Tuning a minibinder against an Escherichia coli RHS repeat protein

The target is an RHS repeat domain-containing protein from Escherichia coli, possibly just one domain of it. Its site lies mostly on strands, where aromatic and aliphatic side chains mix with charged ones.

Target sequence: VMGREHHTEYSGHDLPVKMRGPSGQSVRLQWQQHHKLSGIERAGTGAEGFRYDRHGNLLAWTDGNGVVWTMEYGPFDLPVARTDGEGHRWQYRYDKDTLQLTEVINPQGESYLYVLDN

Starting minibinder, 64 residues: MKLLAILMSYKNKKGEIEYYVIIDGEYKEISKKEYIKLYEKYKDKSKPVLYDPEIERLIFQFFK

Predicted complex (target, then binder):
Amino acid sequence: VMGREHHTEYSGHDLPVKMRGPSGQSVRLQWQQHHKLSGIERAGTGAEGFRYDRHGNLLAWTDGNGVVWTMEYGPFDLPVARTDGEGHRWQYRYDKDTLQLTEVINPQGESYLYVLDN
Amino acid sequence: MKLLAILMSYKNKKGEIEYYVIIDGEYKEISKKEYIKLYEKYKDKSKPVLYDPEIERLIFQFFK
């Protein structure tokens, strides 16, 4: 009886692929390249998906309702834009020497400026 | 490479945020306070973290 509350199945690379929690909730996980979470399937919800670029940056995340978030990256794998499921886009700028975030631009084009620390 | 934790958040039908963790082979719902505590414990300081008041979902995987 105790074993049914503590059920976890693993891939051949020691990553969890199926789990059942103490309340009977279950989740299935999908992995790519043996270390990148590519899918989550929770009981009672739609499956989620995750896509990555060749550098390991998250390019897209699809939730259980089919809503897709995307991310764009620039030099040094820094995120330069994020787009929500309705097409609203945030943009990010960085100091070219320090790589610190200096500006966030919201979907309406309003800028929030950040001062570099001493 | 060993998985340390996966943190997840979900918005339910009432518009409330539910928080979950997968840690030590267990999948469980946790409070917002515990979610933030675990995020701070496991985040990579060199990894970009986007700060946006409209972000409703964060999913992190942490490896040793």

Nothing here is measured; all structures and effects on binding are computed predictions. Each trial modifies the best design so far and is compared with it, and substitutions carry forward only where stated. Residues belong to the binder unless marked as the target's.

1. L3Q/L50I changes a loop leucine resting on target P16 and W31 and a strand leucine grazing target M71. Computed binding goes down. No reliable binding mode emerges, but polar glutamine may be a poor partner for those two rings.

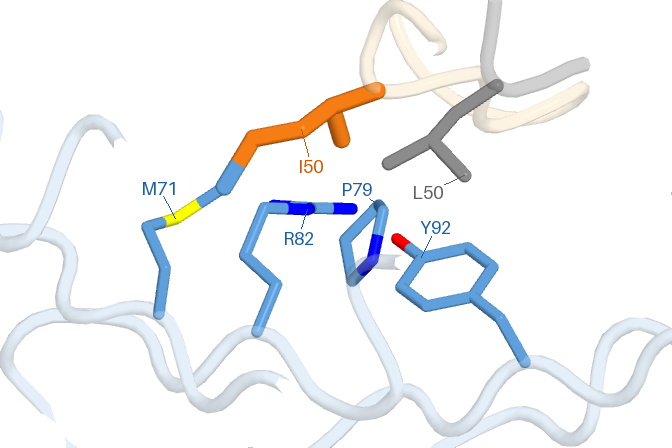
L50I near target M71, P79 and Y92, with the old side chain gray, the new one orange and target residues blue. Each close-up shows one of several predicted models, with close polar atoms joined by dashes; some don't hold up in repeat predictions, and the text doesn't count them.

2. Y27H/L50F replaces the strand tyrosine lying against target M19, Q25, S26, V27 and R42, and enlarges the leucine near target M71. The pair is predicted to destabilize the complex greatly. The new contacts are uncertain; histidine may cover too little surface, or phenylalanine may crowd its neighbors.

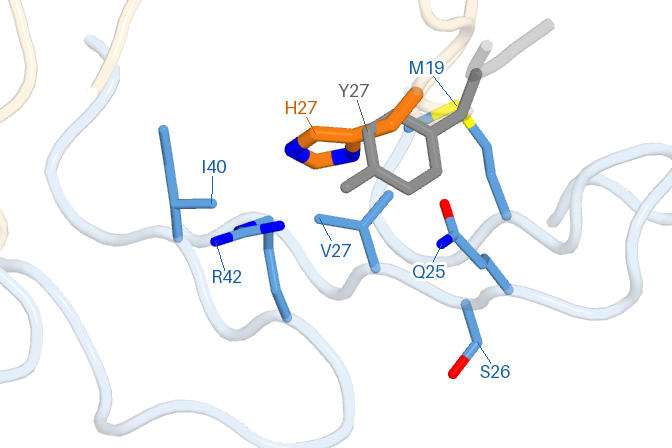
Y27H overlaid on the earlier pose, near target M19, V27 and R42.

3. D52P/R57D alters two loop residues: D52 forms a salt bridge with target R82, while R57 pairs with target E48 and touches target W61. Computed binding falls. The binder's placement is unclear, but neither replacement can keep its salt bridge, a plausible cost.

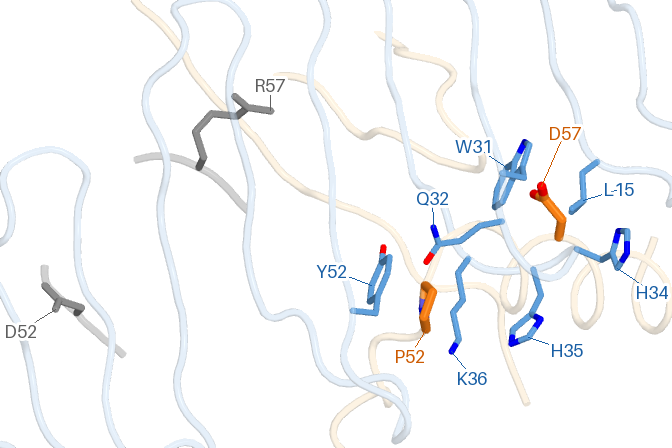
D52P/R57D overlaid on the earlier pose, with target W31, H35 and K36.

4. S46A/D52W changes a strand serine with no lasting target contact and the aspartate paired with target R82. Computed binding goes up sharply, and both substitutions carry forward. W52 lies against target W61, W69, M71, R82, T83 and W90, while A46 stays out of contact. Elsewhere, V49 meets target L37, the Y51 backbone hydrogen-bonds to target R82, and E54 bonds to target Y92. Burying a large ring in this aromatic patch probably outweighs the lost salt bridge, although neither substitution is tested alone.

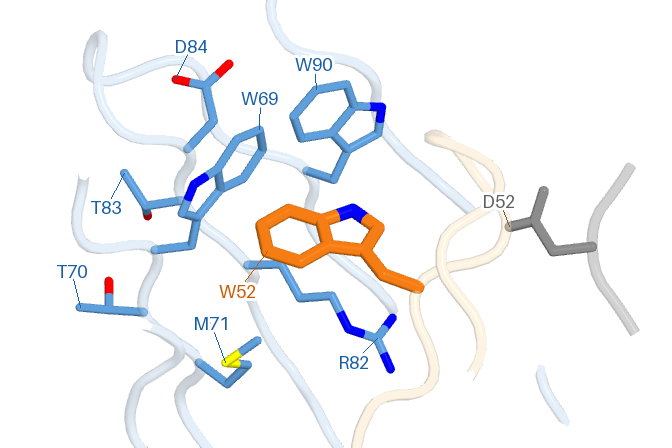
D52W among target W69, M71, R82 and W90, with the earlier binder overlaid on the variant's pose.

5. K47E/Y51F/F63V changes a lysine with no steady partner, the loop tyrosine whose backbone bonds to target R82, and a strand phenylalanine against target L15, W31 and H35. The set is predicted to destabilize the complex strongly. E47 gains a salt bridge to target K36 and F51 keeps the backbone bond, but V63 loses touch with the target, and L50 leaves target F50. New charge pairing apparently cannot make up for lost packing.

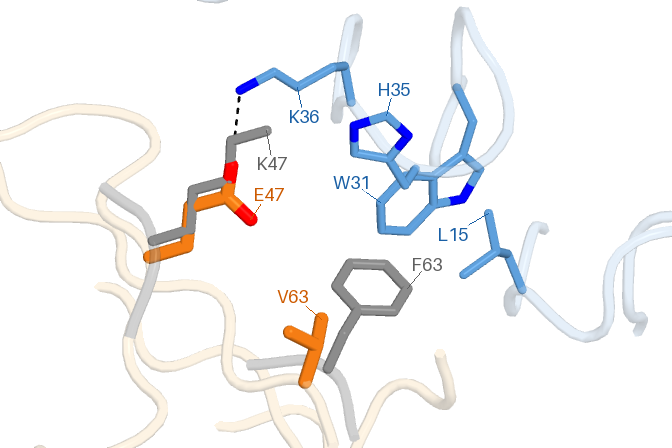
K47E/F63V with target L15, W31, H35 and K36.

6. Y20F/Y51D alters a strand tyrosine brushing target R42 and the tyrosine bonded through its backbone to target R82. Computed binding drops steeply. Without a dependable pose, the cost of losing a hydroxyl cannot be separated from that of trading a ring for a charge.

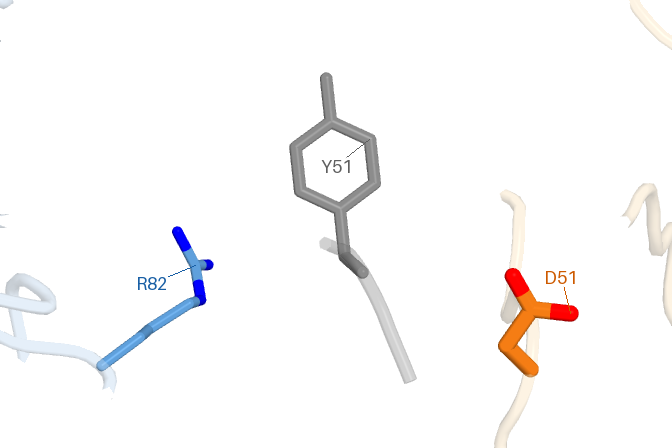
Y51D overlaid on the earlier pose, beside target R82.

7. M8L/R57A/F63Y changes a methionine grazing target I40, the arginine on target E48 and W61, and the phenylalanine on target L15, W31 and H35. Computed binding is much lower. The arrangement is unresolved, though alanine cannot form the salt bridge and a hydroxyl at 63 may be awkward to bury.

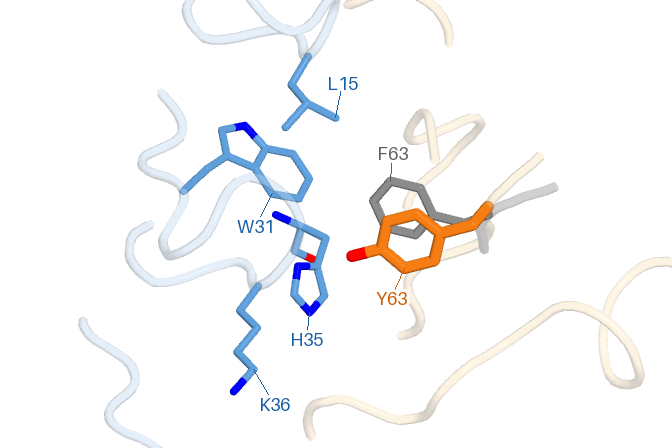
F63Y overlaid on the earlier pose, near target L15, W31 and H35.

8. E26K/E54K/R57M reverses the charges next to target H6 and target W90 and Y92, and removes the arginine paired with target E48. This is predicted to destabilize the complex severely. The binder docks differently, with K26 at target N57 and D77, K54 at target H6 and M57 at target L29. The altered charges probably no longer suit the original orientation.

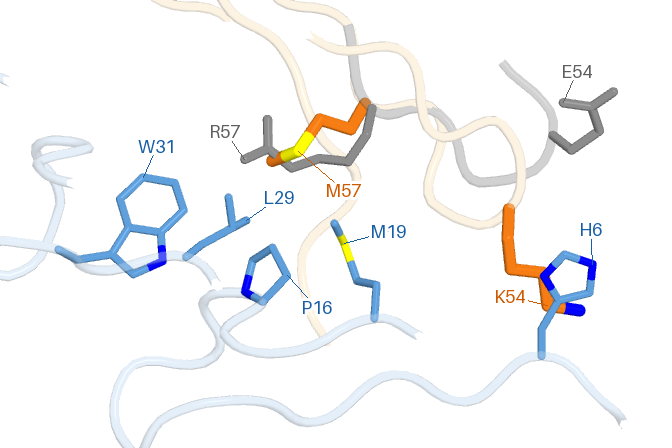
E54K/R57M with target H6, L29 and W31, the earlier binder overlaid on the variant's pose.

9. E26L/L50V/F63R changes the glutamate on target H6, the leucine now nestled against target F50, L58 and W61, and the phenylalanine beside target L15 and W31. Computed binding goes far down. No pose is trustworthy, but valine may fall short of its patch, and arginine brings charge to largely nonpolar partners.

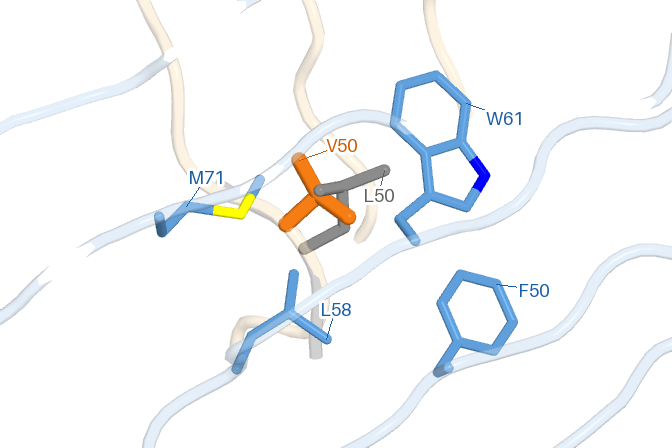
L50V with target F50, L58 and W61.

10. V49A/W52D/E56N trims a strand valine on target L37 and F50, removes the tryptophan from the patch around target W69, and changes a loop glutamate lacking steady contacts. The predicted destabilization is large. The binder finds no clear seat, consistent with losing nonpolar surface at both 49 and 52.

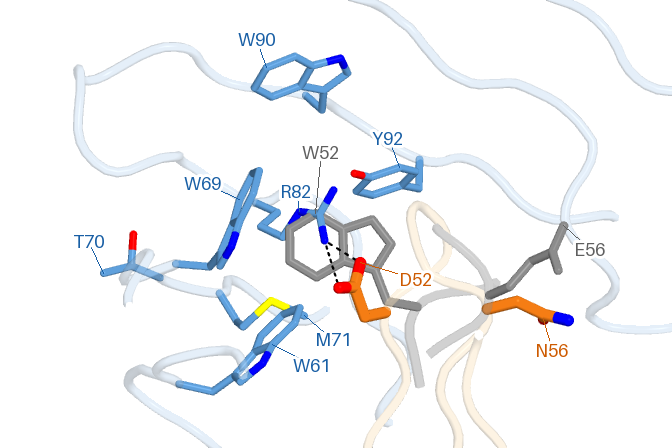
W52D/E56N with target W61, W69, R82 and W90.

11. Y51E/I55M replaces the tyrosine whose backbone meets target R82 and a loop isoleucine against target W61 and W69. Computed binding falls heavily. The geometry is uncertain. Both acidic replacements at 51 fare badly, hinting that negative charge is unwelcome there, although each comes with another substitution.

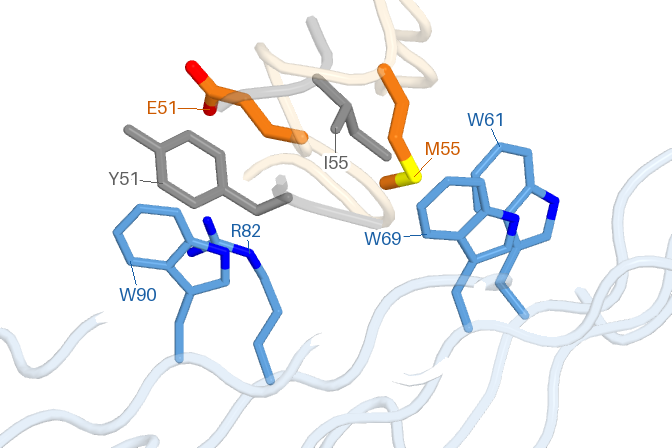
Y51E/I55M with target W61, W69 and R82.

12. L3R/I6V/L50I alters two residues touching target W31, along with the leucine on target F50, L58 and W61. The trio is predicted to destabilize the complex greatly. New contacts cannot be assigned; added charge, shorter reach and shifted branching could each disturb nonpolar packing.

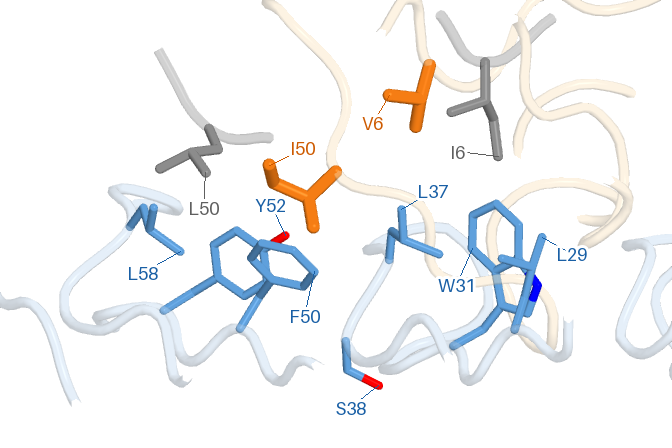
I6V/L50I overlaid on the earlier pose, near target W31, F50 and L58.

13. Y51H/F63L revisits the tyrosine at target R82 and the phenylalanine at target L15, W31 and H35. Computed binding goes down. H51 retains the backbone bond, and Y20 and Y27 gain hydrogen bonds to target R42, but L63 makes no lasting contact. Like valine, leucine seems unable to stand in for the flat ring.

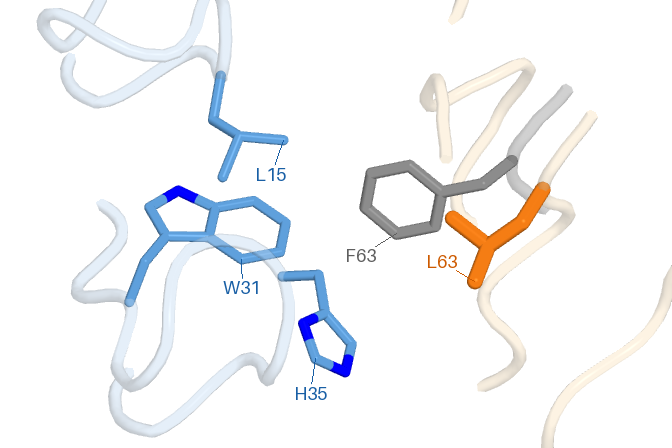
F63L with target L15, W31 and H35.

14. I6Y/Y27F/E54F changes the isoleucine on target W31, the tyrosine across target M19, S26, V27 and R42, and the glutamate hydrogen-bonded to target Y92. Computed binding plunges. With no settled pose, crowding at 6 and the loss of polar groups at 27 and 54 all remain possible causes.

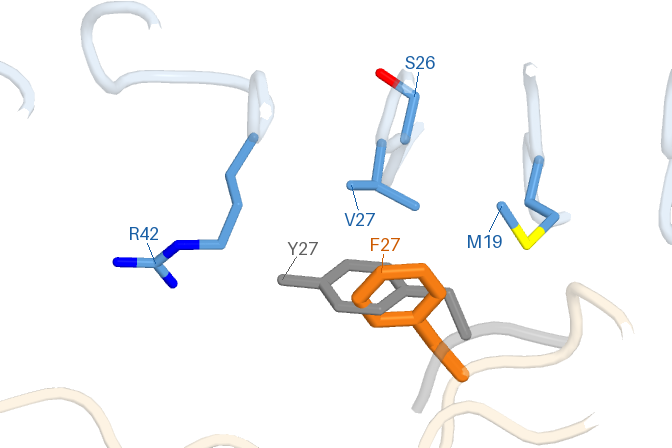
Y27F overlaid on the earlier pose, near target M19, V27 and R42.

15. L50K/F63L replaces the leucine against target F50, L58 and W61 and the phenylalanine against target L15, W31 and H35. The pair is predicted to destabilize the complex strongly. No convincing pose results. F63L accompanies a smaller loss in trial 13, so placing lysine on a hydrophobic patch may add a penalty.

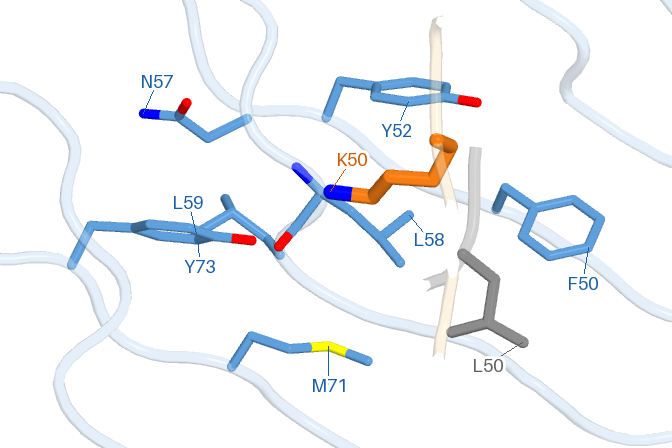
L50K overlaid on the earlier pose, near target F50, L58 and M71.

16. I22M/E26L/K47M changes a strand isoleucine on target M19 and L29, the glutamate on target H6, and the unpartnered lysine. Computed binding drops sharply. The model is too uncertain to show why, and E26L, also present in trial 9, is never isolated.

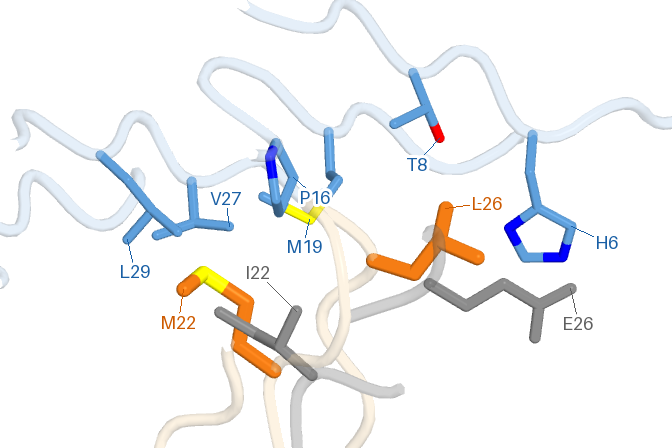
I22M/E26L overlaid on the earlier pose, near target H6, M19 and L29.

17. Y10F/K47R/E54D alters a strand tyrosine hydrogen-bonded to target R42 and E48, the same free lysine, and the glutamate at target W90 and Y92. The set is predicted to stabilize the complex, and all three carry forward. F10 still rests on target R42, R47 skims target H35, and D54 forms a salt bridge with target R82 while keeping the bond to target Y92. E18 and Y20 gain polar contacts with target R42, although Y51 loses its backbone bond and W52 leaves target T83 and W90. Better pairing around both target arginines may explain the gain, which cannot be assigned to one substitution.

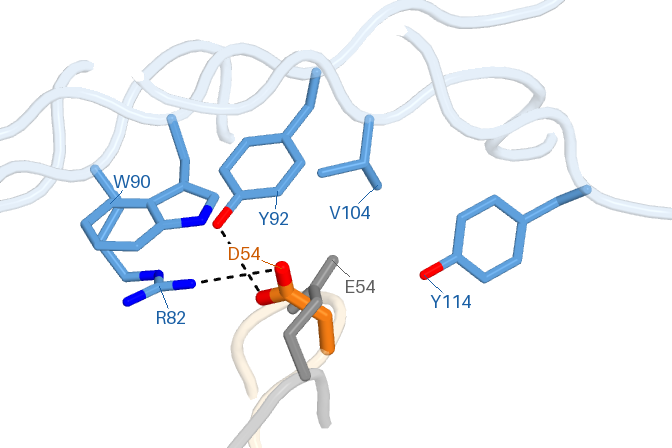
E54D with target R82, W90 and Y92.

18. F10Y/L58F restores the hydroxyl on the ring beside target R42 and enlarges a strand leucine with no steady target contact. Computed binding goes down steeply. Y10 regains its bond to target E48 and F58 stays off the target, while Y27 loses its backbone bond to target Q25 and W52 leaves target L58 and T70. These shifts do not clearly explain so large a loss.

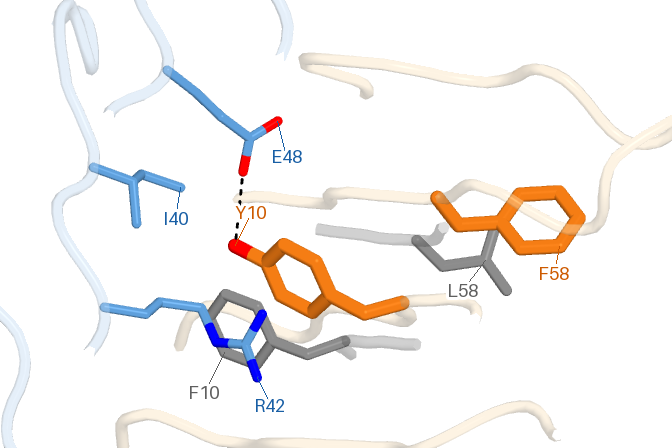
F10Y/L58F with target I40, R42 and E48.

19. L3F/D54E enlarges the leucine on target P16 and W31 and lengthens the aspartate bonded to target R82 and Y92. This is predicted to destabilize the complex. Both replacements keep those partners, but E18 and Y20 lose their polar links to target R42. The larger side chains may shift the binder enough to disturb distant contacts.

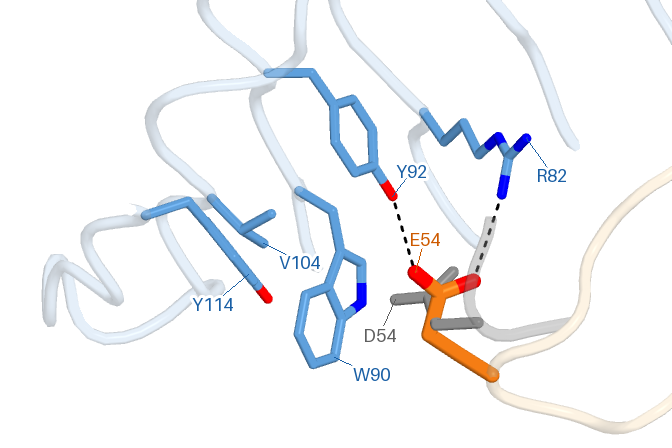
D54E with target R82, W90 and Y92.

The best design overall comes from trial 17 and carries Y10F/S46A/K47R/D52W/E54D. Its computed binding is far above that of the start, and its interface is predicted with confidence.

Final sequence: MKLLAILMSFKNKKGEIEYYVIIDGEYKEISKKEYIKLYEKYKDKARPVLYWPDIERLIFQFFK

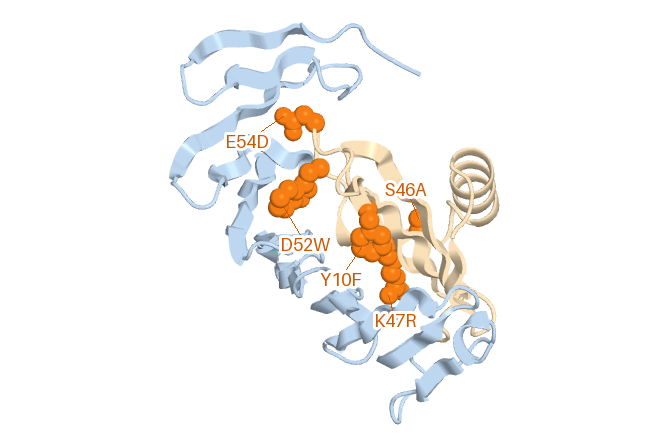
The final complex, with the target pale blue, the binder pale orange and side chains that differ from the start as orange spheres.

The predictions favor a binder that covers this target's nonpolar patches with closely fitting side chains. Tryptophan at 52 sits among target W61, W69, M71 and R82, with V49, L50, I55 and I59 covering the surface around target F50 and W61. L3 and I6 rest on target W31, phenylalanine at 63 meets target L15 and H35, and I22 and Y27 cover target M19.

Around that packing, the predictions favor complementary polar groups: aspartate at 54 for target R82 and Y92, arginine at 57 for target E48, and E18 and Y20, alongside the F10 ring, for target R42. Q61 hydrogen-bonds to the backbone of target H35 and L37. They disfavor shrinking or charging the hydrophobic contact residues, aliphatic replacements at 63, acids at 51, and removing or reversing the charges at 54 and 57. Because every trial combines substitutions, each preference at a single position remains an inference.